Nanobody against a Bacteroidota peroxiredoxin: how each substitution changes the predicted interface

The target is a peroxiredoxin from Bacteroidota, possibly one domain of a longer protein; peroxiredoxins are enzymes that break down peroxides. The binder is a nanobody, a single antibody domain that makes most of its contacts through three loops, CDR1 to CDR3. Residues are numbered sequentially along each chain shown, not by an antibody scheme.

Target sequence: MGGKAPNFTLNNVLGNPVSLRDIKQKYLLIDFWASWCRPCRRENKNLVNVYKKYKNKGFSIVSISLDEYSKKEDWIKAIKSDGLAWTQLSDLKGMESPVALLYRVAKLPQNFLVDADGIIIAKDLYETDLEKYLEKILYPQK
Starting nanobody: QVQLVESGGGLVQAEGSLRLSCLVSGDTFSYSALGWYRQAPGKQREFVARIYPDGGTTYADSVRGRFTISKDNSKKTLYLQMGSLQPEDTAVYYCRLFGSGNYWGQGTQVTVSS

The predicted pose of the binder on its target:
């Protein structure tokens, strides 16, 4: 914690490359999930609500799927079914994904909150903890 | 805490069959991706087969058609039925659980004699 988030370039659902360093936000949540991961699917509901509330306040989400290539259609269906309207990326390499290894992802879901300087300022913010933390950092002294 | 214990390894003649089992402790078995990997002497650990929470399966090309992965949620046990075994299938076989965590068993030796 407190270290620079490692850069990556991954394809979105259309096959176009997106690099972490090119995403400019005051705060960015990097979210690791998979379409087959039931706790991830439950947290997606919370992320939709948090995204709607804060997307115009300097906050966004980048989700990285650990679905393997044979699960590509499930990944796309899950994005649609869960209403995930933010950047969705994957290398389709599953649990052996180099980006997951780089971030030392040990479970799903797992996330990292990154500030505008690219510093990881929090990890593993789920359910009400995510909104509480965002309120604290977006509206200090309220 | 999740623990994985493999069993069912041993010495078998070429073209023979063997069934591996992996008993998993803890409550996340049915919600996790479960898999078998193997490591032959002097080689890197490699993927063998995987089964997902919905029952879908994926196999390495080298074992497709010869090996069958399955699970029993009530017994929290993962299986690998290995048929038409060849000397190149000789390896330590590991089970893996990935989901709420990333856990590996200690492995079971499979040796296929010619």
């Amino acid at each position: 914690m407190g270290g620079k988030a490692p850069n990556f370039t991954l394809n979105n659902v259309l096959g176009n490359p997106v690099s972490l360093r090119d995403i400019k936000q005051k705060y960015l949540l990097i979210d690791f999930w998979a379409s087959w991961c039931r706790p991830c699917r439950r947290e997606n509901k919370n992320l939709v609500n948090v995204y709607k509330k804060y997307k115009n306040k300097g906050f966004s989400i980048v989700s990285i799927s650990l679905d393997e290539y044979s699960k590509k259609e499930d990944w796309i269906k899950a994005i649609k079914s869960d209403g995930l309207a933010w950047t969705q990326l994957s290398d389709l390499k599953g649990m052996e994904s180099p980006v997951a290894l780089l971030y030392r992802v040990a479970k799903l879901p797992q996330n990292f909150l990154v500030d505008a300087d690219g510093i990881i300022i929090a990890k593993d913010l789920y359910e009400t903890d995510l909104e509480k933390y965002l309120e604290k950092i977006l509206y200090p002294q309220k | 805490q999740v623990q994985l214990v493999e069993s069912g390894g041993g010495l078998v003649q070429a073209e023979g069959s063997l069934r591996l089992s992996c008993l998993v402790s803890g409550d996340t078995f049915s919600y996790s991706a479960l898999g078998w990997y193997r490591q032959a002497p002097g080689k890197q650990r490699e993927f063998v087969a995987r089964i997902y929470p919905d029952g879908g399966t994926t196999y390495a090309d080298s074992v497709r058609g010869r090996f069958t992965i399955s699970k029993d949620n009530s017994k929290k046990t993962l299986y690998l039925q290995m048929g038409s075994l060849q000397p190149e299938d000789t390896a330590v076989y590991y089970c893996r659980l990935f989901g709420s965590g990333n856990y590996w068993g200690q492995g079971t030796q499979v040796t296929v004699s010619s």

The complexes are computed models, and nobody has measured affinity here: every statement about better or worse binding is a prediction.

In the starting model, the nanobody sits over a patch of the target that is nonpolar in the middle (Trp36, Met95, Val105, Ala106, Leu108) and charged around it (Arg38, Glu68, Lys71, Glu96, Lys107). From CDR1, Tyr31 lies against target Arg38 and Ala33 touches target Trp36 and Met95. From CDR2, Arg50 forms salt bridges with target Glu68 and Glu96, Asp54 pairs with target Lys71, Tyr52 and Pro53 rest on target Trp36, and both Tyr52 and Thr58 hydrogen-bond to target Glu68. From CDR3, Phe98 reaches into the nonpolar middle, Arg96 pairs with target Glu96, and the backbones of Gly99 and Asn102 hydrogen-bond to the backbones of target Leu108 and Ala106. Framework Tyr37 adds a hydrogen bond to target Glu96.

1. The first mutant carries proline in place of Ser100, in CDR3. It is predicted to diminish binding, so the parent sequence stays as it is. Ser100 makes only light contact with target Lys107 and Leu108, and the model cannot place the proline reliably. Since proline stiffens a backbone, the likely cost is to the loop's shape, more than to any contact of the serine itself.

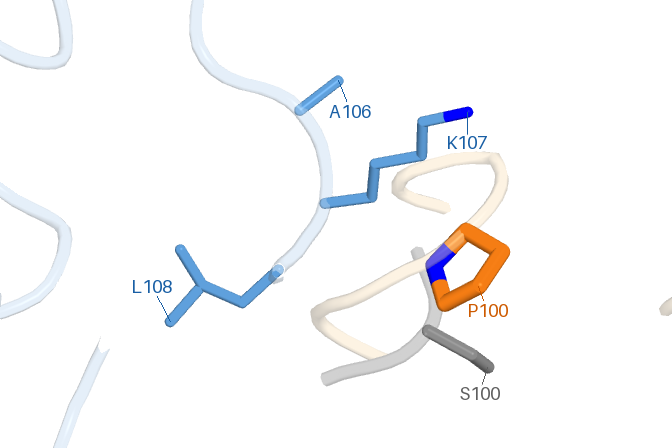
Proline in place of Ser100, with the old side chain in gray, the new one in orange and target residues Ala106, Lys107 and Leu108 in blue. Throughout, dashed lines are the polar contacts of just the one model drawn; a bond that most other predictions lack is treated as absent in the text.

2. Next comes isoleucine in place of Gly99, the CDR3 neighbor of Ser100. This substitution, too, is predicted to diminish binding, and it is dropped. Gly99 has no side chain to offer; its contribution is a backbone hydrogen bond to target Leu108. The position of the isoleucine is uncertain in the model, so its contacts cannot be read. One possible reason is that a bulky side chain branched close to the backbone disturbs this stretch of loop.

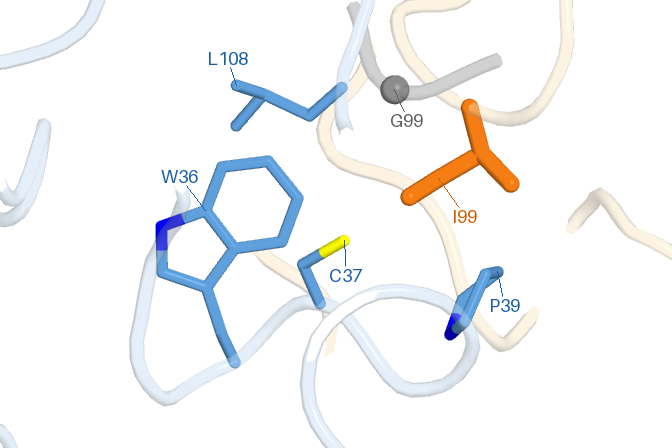
Isoleucine in place of Gly99, shown with target residues Trp36, Cys37, Pro39 and Leu108.

3. The third mutant has serine in place of the same Gly99. Binding is again predicted to diminish, and the parent sequence is kept. The residue being replaced still offers only its backbone hydrogen bond to target Leu108, and the serine's placement is too uncertain to show what replaces it. Serine is small, so bulk is a poor explanation; perhaps a polar group gains little beside such a nonpolar surface.

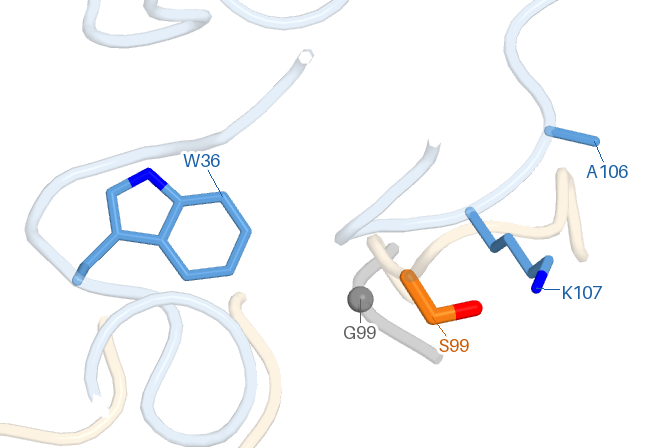
Serine in place of Gly99, laid onto the earlier design's pose, with target residues Trp36, Ala106 and Lys107.

4. Here leucine takes the place of Ala33, in CDR1. The substitution is predicted to boost binding, and it is carried forward into the parent sequence. Alanine and leucine touch the same two target residues, Trp36 and Met95, but leucine is larger and equally nonpolar, so it probably covers more of them. The gain comes despite losses in CDR2, where Arg50 no longer touches target Met95 and Asp54 gives up its salt bridge with target Lys71.

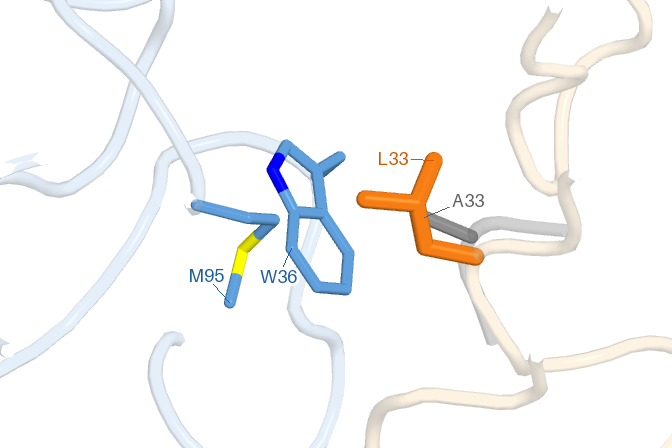
Leucine in place of Ala33, shown with target residues Trp36 and Met95.

5. This mutant combines two substitutions: glutamine in place of Leu33 in CDR1, and valine in place of Pro53 in CDR2. Together they are predicted to diminish binding sharply, and neither is kept. Leu33 covers target Trp36 and Met95, while Pro53 also rests on Trp36; neither replacement has a dependable position in the model. Polar glutamine looks poorly suited to that nonpolar surface, but the pair cannot be separated, so the valine may share the blame.

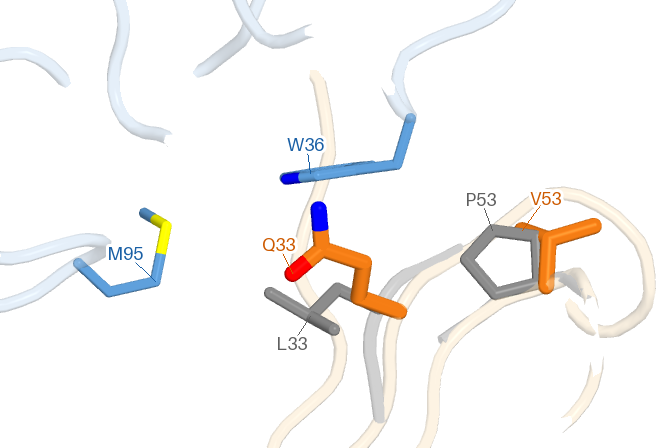
Glutamine in place of Leu33 and valine in place of Pro53, laid onto the earlier design's pose, with target residues Trp36 and Met95.

6. Valine in place of Phe98 tests the center of CDR3. The predicted effect is a sharp loss of binding, and the parent sequence stands. Phe98 touches target Trp36, Met95, Ala106, Lys107 and Leu108, the widest set of contacts of any residue in the binder. Valine is nonpolar too, but it is much smaller and has no ring, so it probably cannot fill the same space; its modeled position is unreliable.

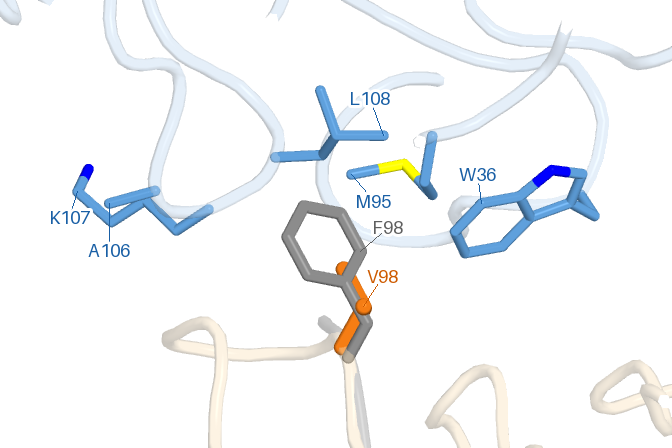
Valine in place of Phe98, shown with target residues Trp36, Met95, Ala106, Lys107 and Leu108.

7. Two substitutions arrive together: arginine in place of Tyr52 in CDR2, and leucine in place of Gly101 in CDR3. The double mutant is predicted to bind far more weakly, and it is set aside. Tyr52 lies against target Trp36 and Lys71 and hydrogen-bonds to target Glu68; Gly101 lightly touches target Ala106 and Lys107. Neither new side chain is placed with confidence. Arginine gives up the aromatic ring and adds a positive charge near Lys71, which may hurt, though the leucine could be equally responsible.

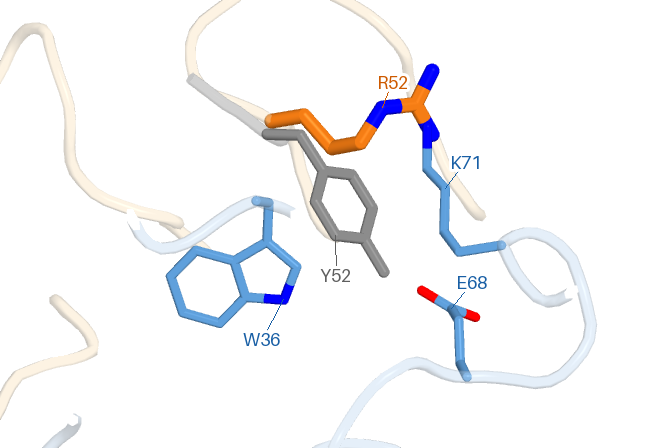
Arginine in place of Tyr52, laid onto the earlier design's pose, with target residues Trp36, Glu68 and Lys71.

8. Phenylalanine in place of Tyr52 is a gentler change at that CDR2 position, removing only a hydroxyl group. Predicted binding is essentially unchanged, so the parent sequence keeps its tyrosine. The hydrogen bond to target Glu68 disappears, but the ring still lies against target Trp36 and Lys71 and now touches Glu68 as well. Nearby, Asp54 recovers its salt bridge with Lys71, at the price of sitting near the like-charged target Asp74. The ring seems to matter more here than the hydroxyl.

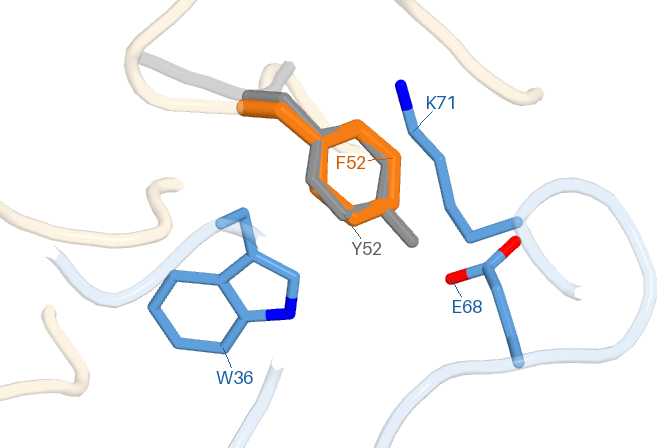
Phenylalanine in place of Tyr52, shown with target residues Trp36, Glu68 and Lys71.

9. Phenylalanine in place of Leu33 (CDR1) is paired with proline in place of Thr58 (CDR2). Binding is predicted to diminish sharply, and both substitutions are discarded. Leu33 covers target Trp36 and Met95, and Thr58 both touches target Glu68 and hydrogen-bonds to it. The model is unsure where either new side chain goes. Proline has no hydroxyl with which to replace threonine's hydrogen bond, a plausible part of the loss, but the share owed to phenylalanine is unknown.

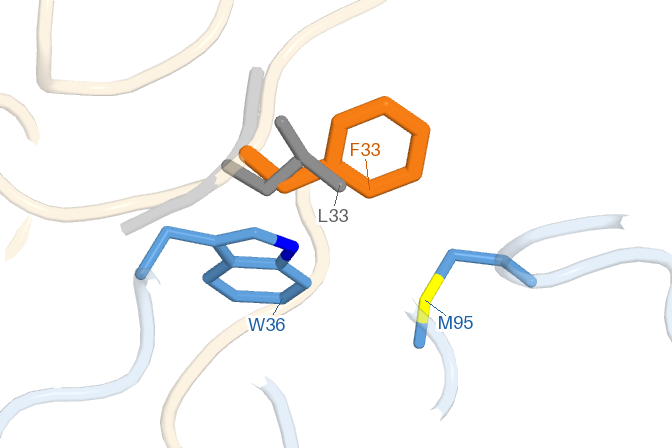
Phenylalanine in place of Leu33, shown with target residues Trp36 and Met95.

10. Another pair follows: serine in place of Thr58 in CDR2, and aspartate in place of Asn102 in CDR3. Together they are predicted to boost binding, and both join the parent sequence. Serine keeps the hydrogen bond to target Glu68 while losing threonine's additional contact with it. Aspartate keeps the backbone hydrogen bond to target Ala106 and adds side-chain contact with that residue. That extra contact may help, but nothing here shows which substitution earns the gain.

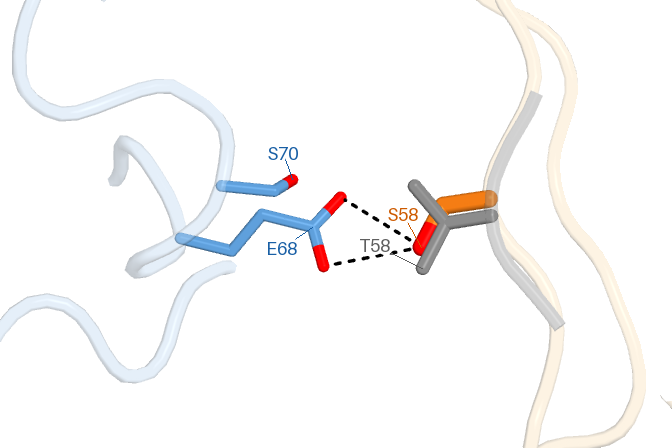
Serine in place of Thr58, shown with target residues Glu68 and Ser70.

11. Alanine in place of Gly99 is the smallest possible side-chain addition at this CDR3 position. It is nevertheless predicted to diminish binding sharply, and glycine stays. The backbone hydrogen bond to target Leu108 is gone from the model, leaving only light contact with target Lys107 and Leu108. Losing that bond without gaining any real side-chain contact is a likely reason.

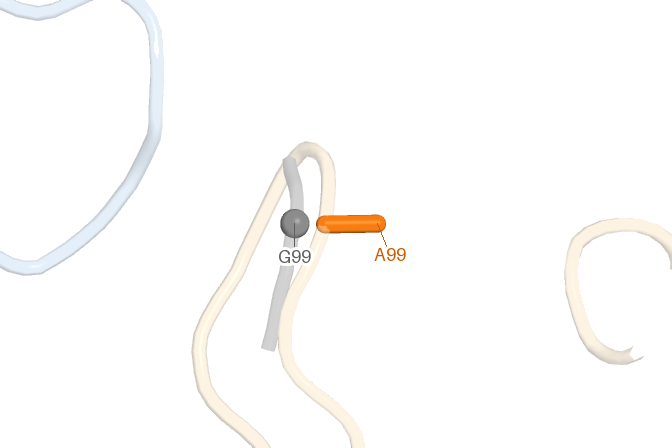
Alanine in place of Gly99; no target residue is close enough to be drawn.

12. Arginine in place of Phe98 and lysine in place of Gly99 put two positive charges side by side in CDR3. The mutant is predicted to lose much of its binding, and the parent sequence is retained. Phe98 now touches target Met95, Ala106, Lys107 and Leu108, while Gly99 holds its backbone bond to Leu108; neither replacement has a trustworthy position. Charge is a poor match for a nonpolar patch that also has Lys107 beside it, though the two effects cannot be told apart.

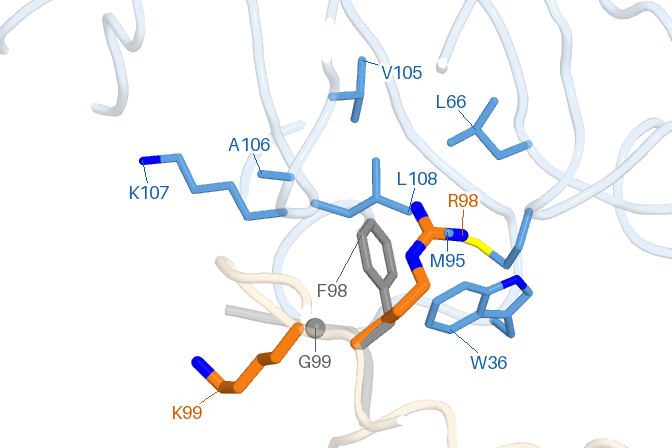
Arginine in place of Phe98 and lysine in place of Gly99, laid onto the earlier design's pose, with target residues Trp36, Leu66, Met95, Val105, Ala106, Lys107 and Leu108.

13. Asparagine in place of Ser58 returns to CDR2. A sharp drop in binding is predicted, and serine remains. Both residues hydrogen-bond to target Glu68 in the models, so the listed contacts do not explain the result. They show only that having this hydrogen bond is not enough.

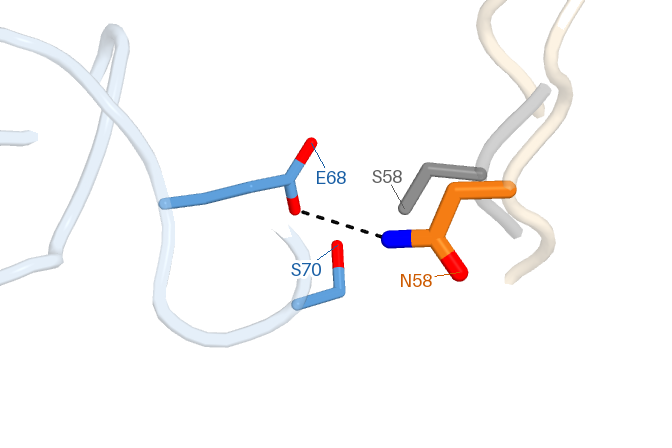
Asparagine in place of Ser58, shown with target residues Glu68 and Ser70.

14. Glutamate in place of Gly101, late in CDR3, is predicted to diminish binding sharply and is not kept. Gly101 only lightly touches target Ala106 and Lys107. A negative charge near Lys107 might look attractive, yet the model finds no settled place for the glutamate. Perhaps the loop has little room for a side chain here.

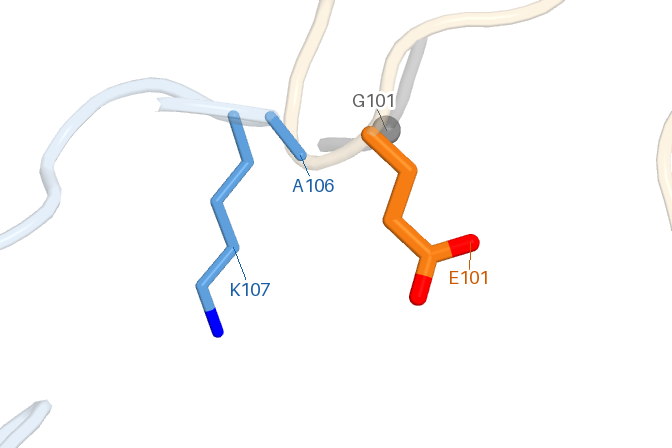
Glutamate in place of Gly101, laid onto the earlier design's pose, with target residues Ala106 and Lys107.

15. Leucine in place of Gly99 puts a large nonpolar side chain at this CDR3 position. It is predicted to boost binding by a wide margin, and it enters the parent sequence. The backbone hydrogen bond to target Leu108 survives, and the new side chain also reaches target Trp36, Cys37 and Pro39. Adding nonpolar contact without giving up the backbone bond is the probable reason. Isoleucine, similar in size and polarity, did not help in the earlier parent sequence, and the contacts do not settle why.

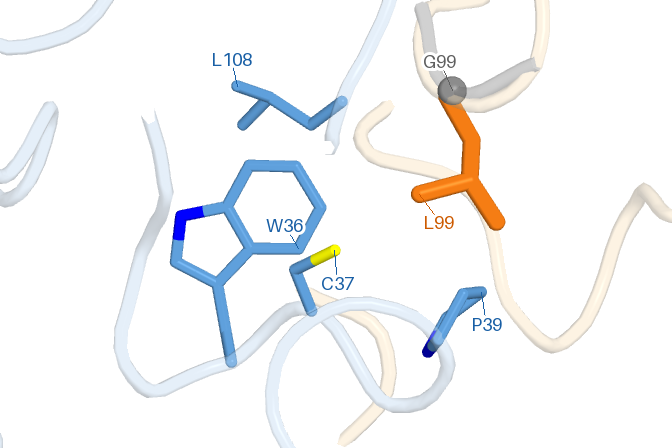
Leucine in place of Gly99, shown with target residues Trp36, Cys37, Pro39 and Leu108.

16. Histidine in place of Phe98 keeps a ring but makes it smaller and more polar. Binding is predicted to diminish sharply, so phenylalanine stays. Phe98 lies against target Met95, Ala106, Lys107 and Leu108, and the histidine cannot be placed reliably among them. An aromatic ring alone is apparently insufficient; this nonpolar surface seems to call for a nonpolar ring.

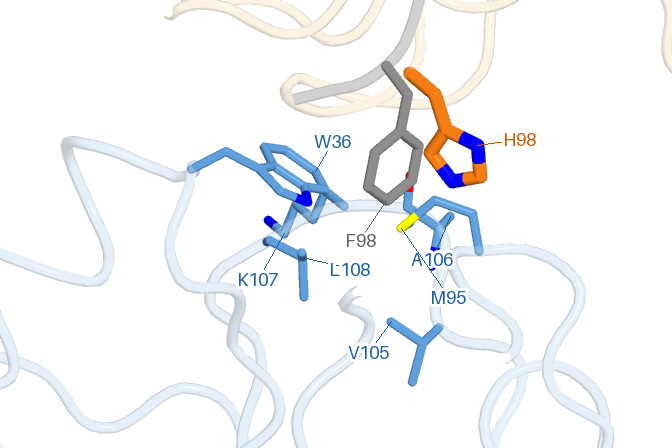
Histidine in place of Phe98, shown with target residues Trp36, Met95, Val105, Ala106, Lys107 and Leu108.

17. Histidine in place of Ser58, in CDR2, is predicted to diminish binding, and the substitution is rejected. The histidine rests against target Glu68 but loses serine's hydrogen bond to it. Elsewhere, Arg96 gains a salt bridge with target Glu96, while Leu99 loses its contact with target Trp36. The larger ring probably fits less well than the small hydroxyl residue, and the new salt bridge does not make up the difference.

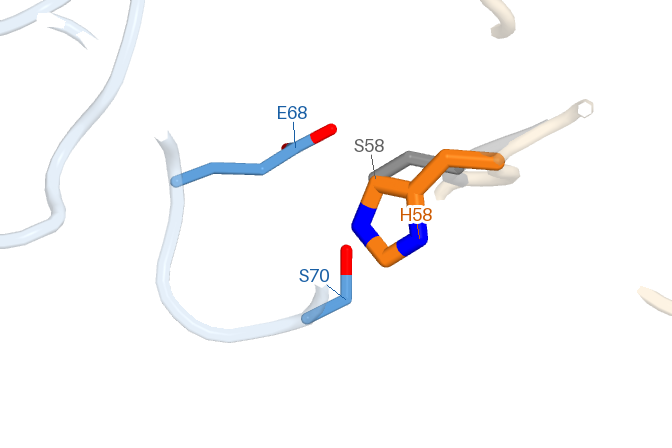
Histidine in place of Ser58, shown with target residues Glu68 and Ser70.

The best design is therefore the parent sequence after mutant 15. It differs from the start by Leu33, Ser58, Leu99 and Asp102, and is predicted to bind far better.

Final nanobody: QVQLVESGGGLVQAEGSLRLSCLVSGDTFSYSLLGWYRQAPGKQREFVARIYPDGGTSYADSVRGRFTISKDNSKKTLYLQMGSLQPEDTAVYYCRLFLSGDYWGQGTQVTVSS

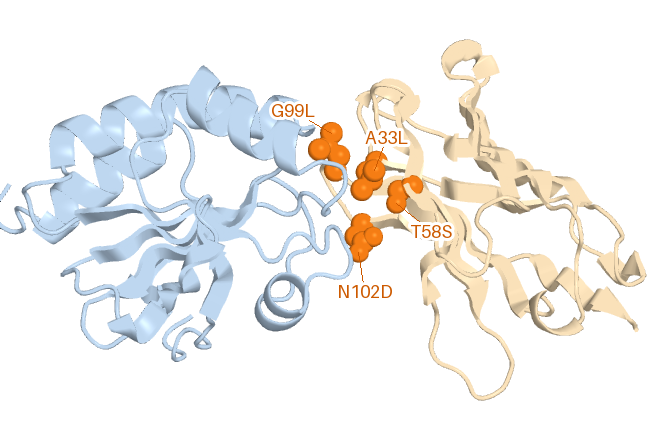
The whole final complex, with the target in pale blue, the binder in pale orange and the side chains that differ from the start as orange spheres.

What does this target want from a binder? The predictions favor a nonpolar core built from CDR1 and CDR3. Position 33 does well with leucine over target Trp36 and Met95; glutamine and phenylalanine fare badly there, but only in double mutants. Position 98 needs phenylalanine: valine and histidine each fail alone, and arginine fails alongside a second change. Position 99 favors leucine, provided the backbone bond to target Leu108 is kept. Being nonpolar is not enough at that position, since alanine and isoleucine both lose.

Around this core, the predictions favor polar and charged partners for target Glu68 and Glu96. Arg50 pairs with both in the final model, although no mutant tests it. Position 52 wants an aromatic ring, with tyrosine and phenylalanine about equal. Position 58 favors a small hydroxyl residue: serine is in the best design, while asparagine and histidine lose. Aspartate at 102 is compatible with strong predicted binding, but its own contribution is not isolated. In CDR3, it is best to avoid proline at 100 and glutamate at 101, and to treat leucine at 101 with caution, since it was tried only beside another change.